# Fitting a helical minibinder to CheD

We begin with a 64-residue helical minibinder that had no reliably predicted place to sit on its target, the probable bacterial chemoreceptor glutamine deamidase CheD.

The target: MKSQEALNISIETKKKVIVEVADMKISNDTNVILMTLALGSCVGLAVYDPVVKVGGMIHYMLPLSAKNIEKSHINPYMFGDTGIPILFRRLYDAGAKKENMRVVMAGGASVLKGVSSDIGNQNITIARRLLWKNQIIICKEDVGGDIPRTLYLDIESGKTWFSHNGTVFEL

The starting binder: MSQELRDMIREAKREMRGFNDRARRKVSEFFDVFIEHYEDAGDDENLKAELLHEMRSILEVGGQ

The predicted pose of the binder on its target:
């Protein structure tokens, strides 16, 4: 109760910065909450370094850029394989360090009845593969299933959560 | 091009008339990518349904 009430007050007084579909944002502004909406089969990653209080968030739609190389040069954040590396490079340029980072993943659902989500599963897989290859652990996940999610990152505290149908779930 | 995809594109063009130029161009670029994946999907009806759902979602949130 006490932590939920404090979280609600923090959300109400802070600036919400939306990471749109196929977009990425970095922030070190402790008055900011990064958020990204409508994670169906898309995946959102929230990454935070608590030592320097720098966070970033990406919302990508497709796992691999190979069929759309020219589009990936115009907008690399549409694809996990091009967008995720840029998110981390931007975090490192802002002073974040690999050993300090907390990585949270949400999304990759199958929200269509009776349809298994190949796109959602592949979006989860590309994030896991890239981070494993770079020796970065995803510390919390809420992925797959059949619900859409909105993902949040509070730059001041590093707290992450998602919401679905007005209900908040801490990550 | 399937009838389902043509219907989606027609609906999207109607809705995008209300978008500003930046939003319309952004959504159109996403659609170009998704149409290509849809056409490459062959007989994979589940993938096609997922792609149409994502196109609908982009349209619903992409108006700004």
């Amino acid at each position: 109760m006490k932590s939920q009430e404090a979280l609600n007050i923090s959300i109400e007084t802070k600036k919400k910065v939306i990471v749109e579909v196929a977009d990425m944002k970095i922030s070190n502004d402790t008055n900011v909450i990064l958020m990204t909406l409508a994670l169906g089969s898309c995946v959102g990653l929230a990454v935070y370094d608590p030592v320097v209080k720098v966070g970033g968030m990406i919302h990508y739609m497709l796992p691999l850029s190979a069929k759309n190389i020219e589009k990936s040069h115009i907008n690399p954040y549409m694809f996990g394989d091009t967008g995720i590396p840029i998110l981390f490079r931007r975090l490192y340029d802002a002073g974040a360090k690999k050993e300090n980072m907390r990585v949270v993943m949400a999304g990759g659902a199958s929200v269509l009845k009776g349809v298994s989500s190949d796109i959602g599963n592949q979006n989860i897989t590309i994030a896991r593969r890239l981070l494993w290859k770079n020796q970065i652990i995803i510390c919390k996940e809420d992925v797959g299933g059949d619900i859409p999610r909105t993902l949040y990152l509070d730059i001041e505290s590093g707290k992450t959560w998602f919401s679905h149908n007005g209900t908040v779930f801490e990550l | 091009m399937s009838q389902e995809l043509r219907d989606m594109i027609r609906e999207a063009k109607r809705e995008m008339r209300g978008f500003n130029d930046r939003a319309r161009r952004k959504v159109s670029e996403f659609f170009d990518v998704f149409i290509e994946h849809y056409e490459d999907a062959g007989d994979d009806e589940n993938l096609k349904a997922e792609l149409l759902h994502e196109m609908r979602s982009i349209l619903e949130v992409g108006g700004q």

Every structure and binding verdict here came from computation, not experiment. Each design was built from and compared with the best one so far, which I'll call the working design.

## Helices 2 and 3 of the binder

Swapping in Glu29Tyr, on helix 2, left predicted binding about where it started. The model did now settle on a placement, with Tyr29 hydrogen-bonding to the backbone of target Lys71 and resting against Lys71, Ile74, Asn75 and Met78. Those contacts didn't explain the lack of gain, and the start remained the working design.

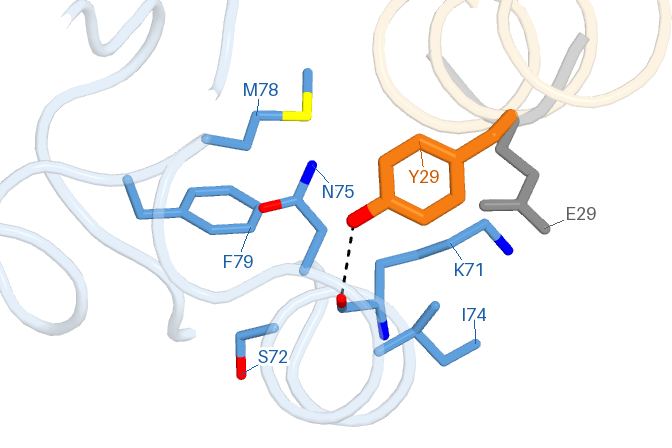
Glu29Tyr near target Lys71, Ile74, Asn75 and Met78, with the old side chain gray, the new one orange and target residues blue. These views use one predicted model apiece and draw its polar contacts as dashes; a bond that most other predictions lack is treated as absent in the text.

Basically, Glu50Ile, on helix 3, pushed predicted binding downward. An acid became a branched hydrocarbon, but neither version could be placed reliably, so I can't offer a structural reason.

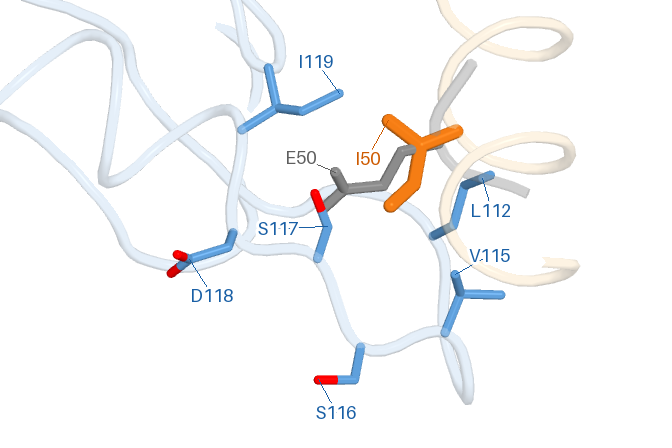
Glu50Ile with target Ser117, Asp118 and Ile119.

Following Val33Tyr + His37Thr, both on helix 2, computed affinity decreased. One side chain grew and the other shrank, but with the docking still uncertain, neither could be singled out.

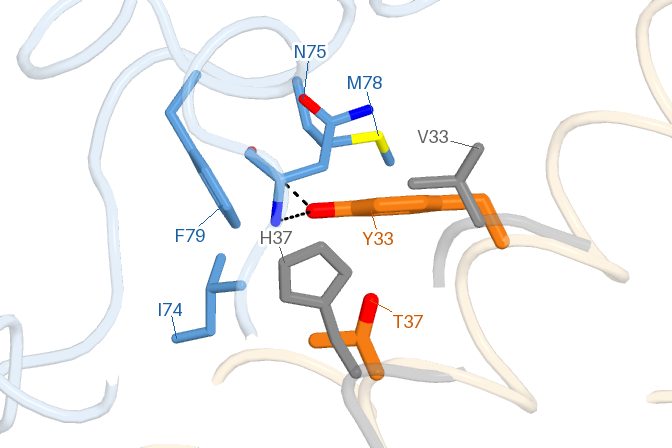
Val33Tyr + His37Thr, the old binder overlaid on the new pose, with target Ile74, Met78 and Phe79.

With Glu29Leu swapped in, we ended up with a far stronger predicted binder. Where the glutamate had no dependable partners, leucine nestled against target Lys71, Ile74 and Met78. Those last two side chains and the lysine's hydrocarbon stem offer a greasy surface, which probably suited leucine better than a charge. This became the working design.

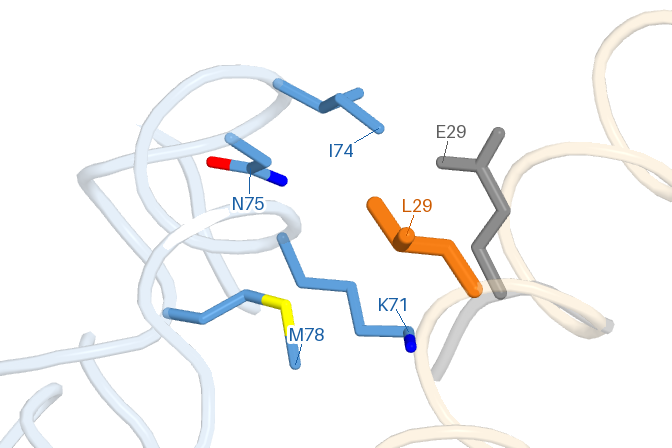
Glu29Leu with target Lys71, Ile74 and Met78.

## Around the target's Ser117, Met61 and Asn68

Arg22Lys + Glu50Asp drove modelled binding sharply downward. Position 22, on helix 2, made no lasting contact either way. Binder Glu50 had lain against target Ser117 and Ile119, hydrogen-bonding to Ser117 and the backbone of Asp118. The shorter aspartate kept all but the backbone bond, while binder Ala49 met target Val115. Shorter reach may have mattered, but neither mutation was tested alone.

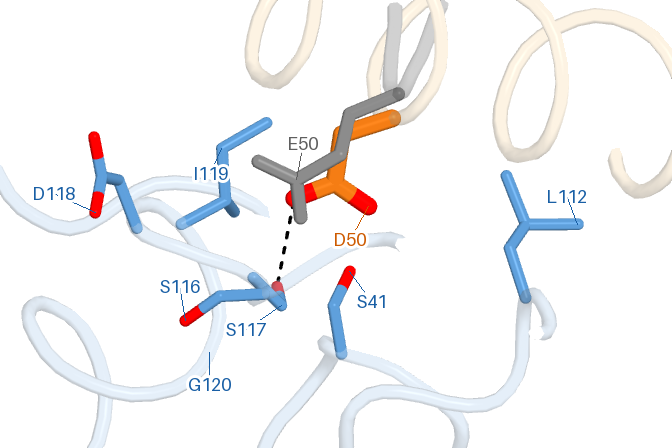
Glu50Asp with target Ser117, Asp118 and Ile119.

Predicted affinity after Phe30Arg fell below that of the working design. From helix 2, the phenylalanine had pressed against target Ala22, Met61 and Met78. Arginine added a hydrogen bond to the backbone of target Val21 but let go of Met78. That bond was apparently poor compensation for putting a charge in a nonpolar patch.

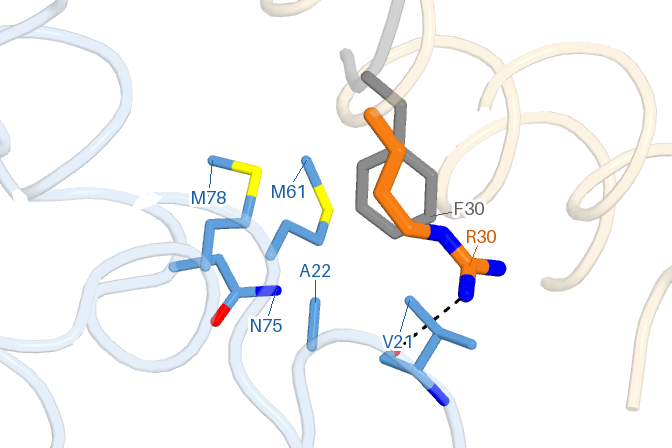
Phe30Arg with target Val21, Ala22, Met61 and Met78.

Putting in Glu36Leu, further along helix 2, gave a much weaker binder in the prediction. A hydrogen bond to target Asn68 gave way to packing against Lys67, and binder His37 also shifted from target Leu62 to Lys67. I'd infer that this polar stretch of loop preferred a hydrogen-bonding partner.

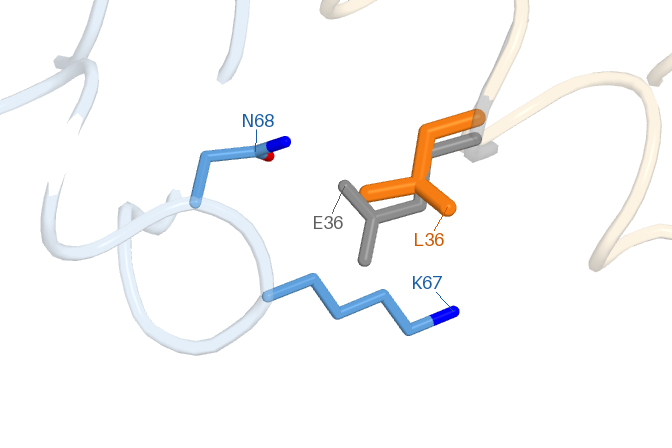
Glu36Leu with target Lys67 and Asn68.

Phe34Leu, also on helix 2, moved computed binding essentially nowhere. The ring had touched target Met61 and Leu62, whereas leucine reached only Met61. A smaller hydrophobic residue seemed sufficient, but the working design kept its phenylalanine.

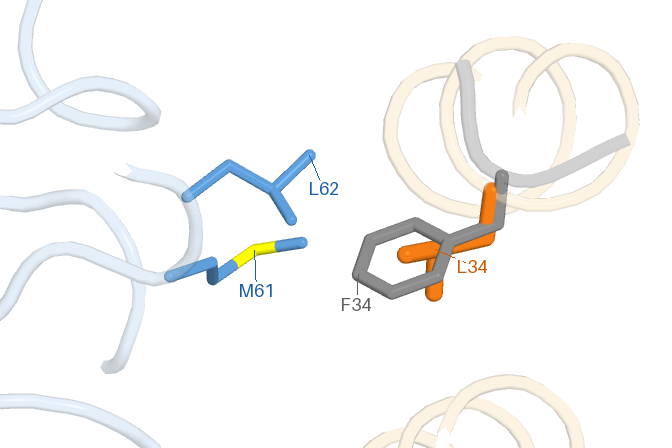
Phe34Leu with target Met61 and Leu62.

Expected affinity following Glu50Ala dropped steeply. Alanine lost the hydrogen bonds to target Ser117 and Asp118, and only grazed Leu112, Val115, Ser117 and Ile119. Elsewhere, binder Asn46 gained a bond to the backbone of target Ser116, binder Phe30 reached target Val21, and binder Asp44 no longer sat near the like charge of target Asp118. None of that seemed to make up for offering this loop only a methyl group.

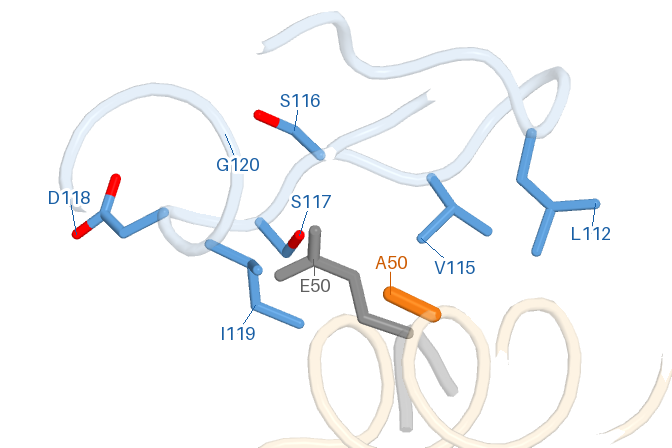
Glu50Ala with target Leu112, Val115, Ser117 and Ile119.

## The target's Ile74 patch, Ser41 and Glu20

Once Leu29Trp went in, the binder was predicted to be far weaker. Leucine's fit against target Lys71, Ile74 and Met78 was replaced by no trustworthy placement at all. The double ring was plausibly too large for the site.

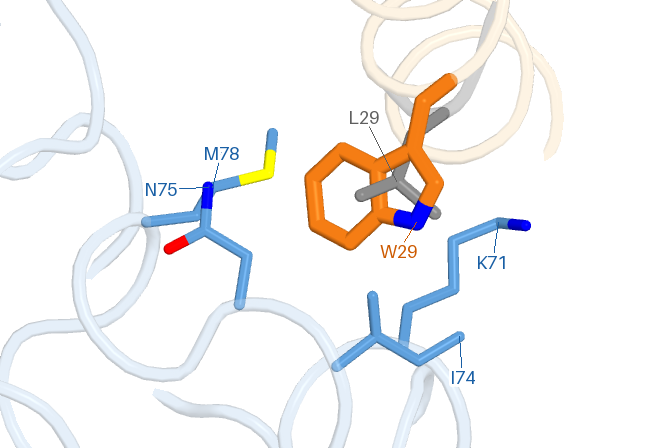
Leu29Trp with target Lys71, Ile74 and Met78.

In effect, Glu54Thr, on helix 3, pushed modelled binding neither up nor down. Glutamate had hydrogen-bonded to target Ser41, which threonine merely brushed, so that bond was probably worth little overall. The mutation wasn't kept.

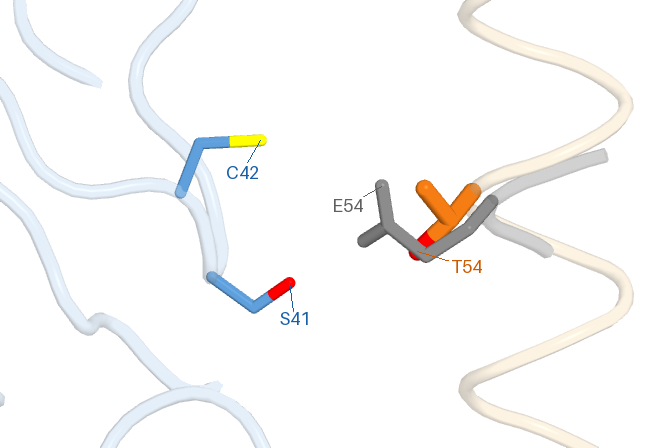
Glu54Thr with target Ser41 and Cys42.

With Gly62Phe, near the end of helix 3, predicted affinity increased. Glycine had made no consistent contact, but the ring lay against target Glu20. Binder Arg22 now formed a salt bridge with that glutamate, and binder Lys26 leaned on it while hydrogen-bonding to the backbone of target Ala22. The added surface may have helped seat this end of the binder, and Phe62 joined Leu29 in the working design.

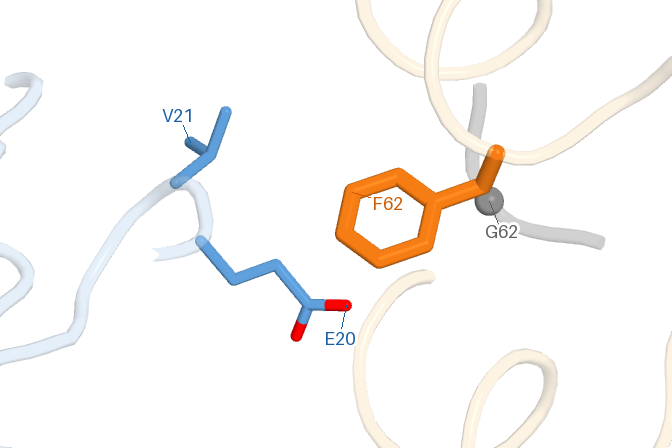
Gly62Phe with target Glu20 and Val21.

## The binder's face from the target's Phe79 to Ile119

Swapping in Val33Trp produced a far weaker modelled binder. This helix 2 valine had been tucked among target Asn68, Lys71, Met78 and Phe79, and with tryptophan the docking became uncertain. Most likely there was no room for so much bulk.

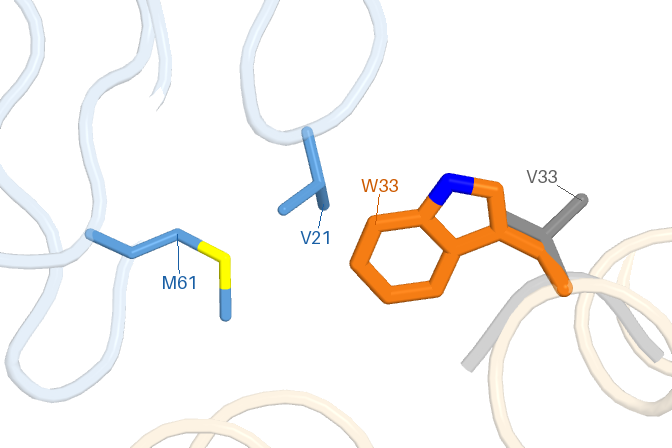
Val33Trp, the old binder overlaid on the new pose, with target Val21 and Met61.

Basically, Asn46Val, early in helix 3, took predicted binding nowhere. Both side chains rested on target Val115, so making that contact greasier seemed to add nothing. Asparagine stayed.

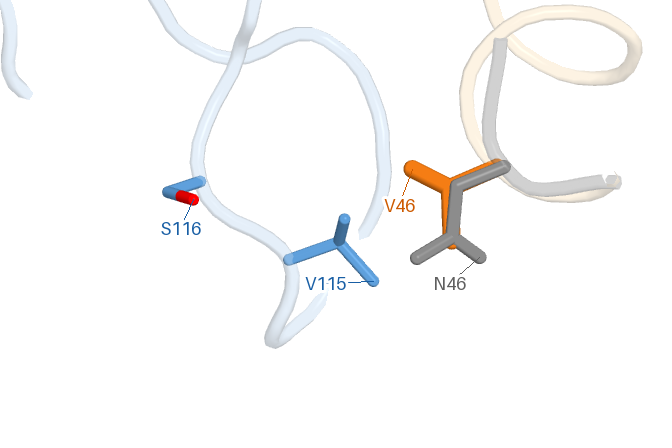
Asn46Val with target Val115 and Ser116.

Computed affinity following Phe34Leu + Glu54Leu rose above that of the working design. Binder Leu34 held on to target Leu62 but not Met61, while binder Leu54 traded the Ser41 hydrogen bond for light contact with target Ser41, Cys42 and Met61. Binder Asp32 picked up target Lys71, and binder Lys26 lost its packing on target Glu20 and Ala22, along with its bond to the latter. Phe34Leu alone had been neutral, which points toward Leu54, perhaps because it removed a charge beside nonpolar residues. But that was an earlier background, and the two may have cooperated. Both were carried forward.

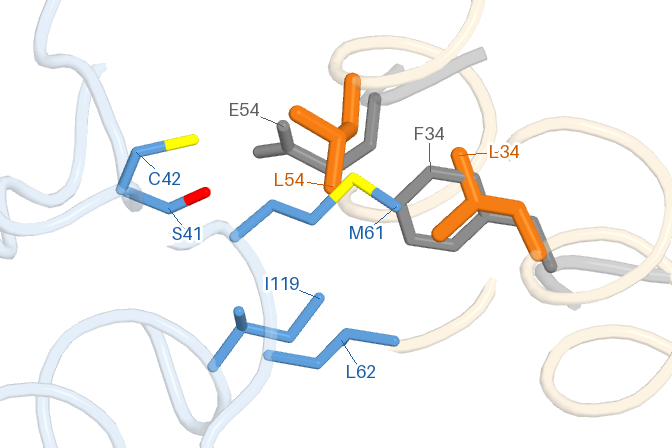
Phe34Leu + Glu54Leu with target Ser41, Cys42, Met61 and Leu62.

With Leu29Phe in place, the design was expected to bind much like the working design. The ring kept target Lys71, Ile74 and Met78 and added Asn75, while binder Leu54 and Ile58 settled against target Met61. The site apparently accepted a plain aromatic ring without rewarding the extra contact, and leucine was retained.

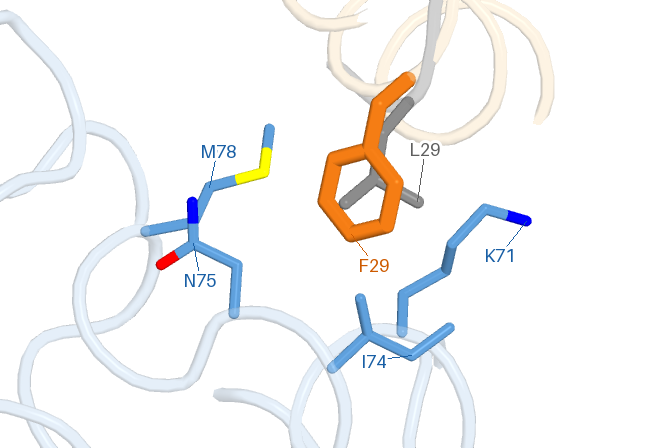
Leu29Phe with target Lys71, Ile74, Asn75 and Met78.

Glu50Ser left predicted binding about level. Serine still touched target Ile119 but lost the hydrogen bonds to Ser117 and Asp118, so those bonds weren't indispensable, at least in this background. The contacts don't explain why serine was tolerated when alanine had cost so much. Glutamate stayed.

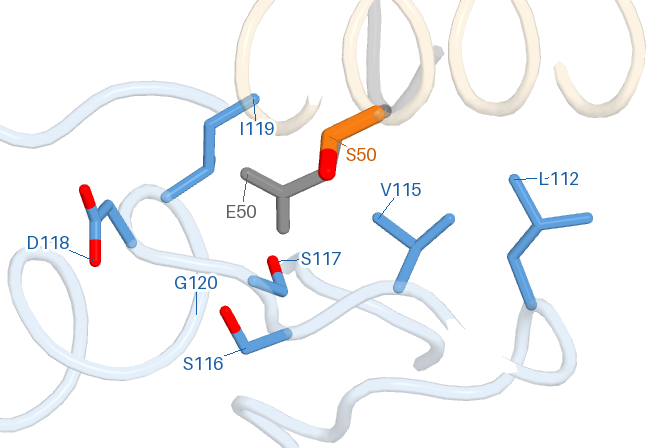
Glu50Ser with target Ser117, Asp118 and Ile119.

## The interface as a whole

The best design overall carried Glu29Leu + Phe34Leu + Glu54Leu + Gly62Phe. It had a confidently modelled interface and was predicted to bind far better than the start.

Its sequence: MSQELRDMIREAKREMRGFNDRARRKVSLFFDVLIEHYEDAGDDENLKAELLHLMRSILEVFGQ

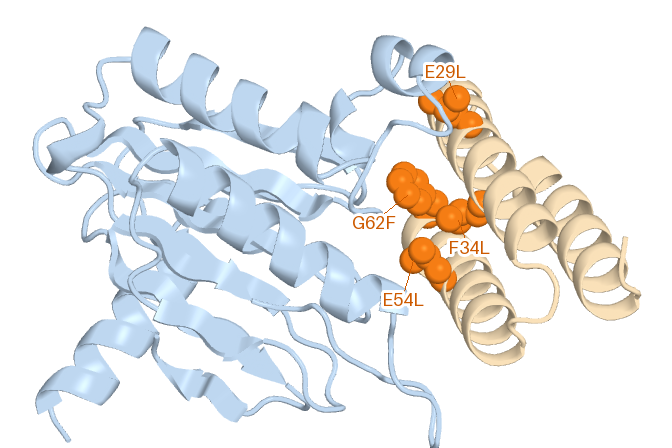
The final complex, with the target pale blue, the binder pale orange and side chains that differ from the start as orange spheres.

So what does CheD want from a binder? The predictions favored a hydrophobic cluster on helix 2 around target Met78: leucine or phenylalanine at binder position 29, phenylalanine at 30 and a compact valine at 33. Beside it, they favored a hydrogen-bonding glutamate at 36, facing target Asn68.

On helix 3, they favored glutamate at 50 against the target's Ser117 loop, with serine comparable in the best design, and phenylalanine at 62 against target Glu20. Leucine at 54 was favored together with leucine at 34, while position 46 accepted asparagine or valine.

They argued against tryptophan at 29 or 33, glutamate or tyrosine at 29, arginine at 30, leucine at 36, and alanine or isoleucine at 50. In short, the predictions favored nonpolar side chains of the right size on the target's greasy patches, and polar ones facing its Asn68 and Ser117.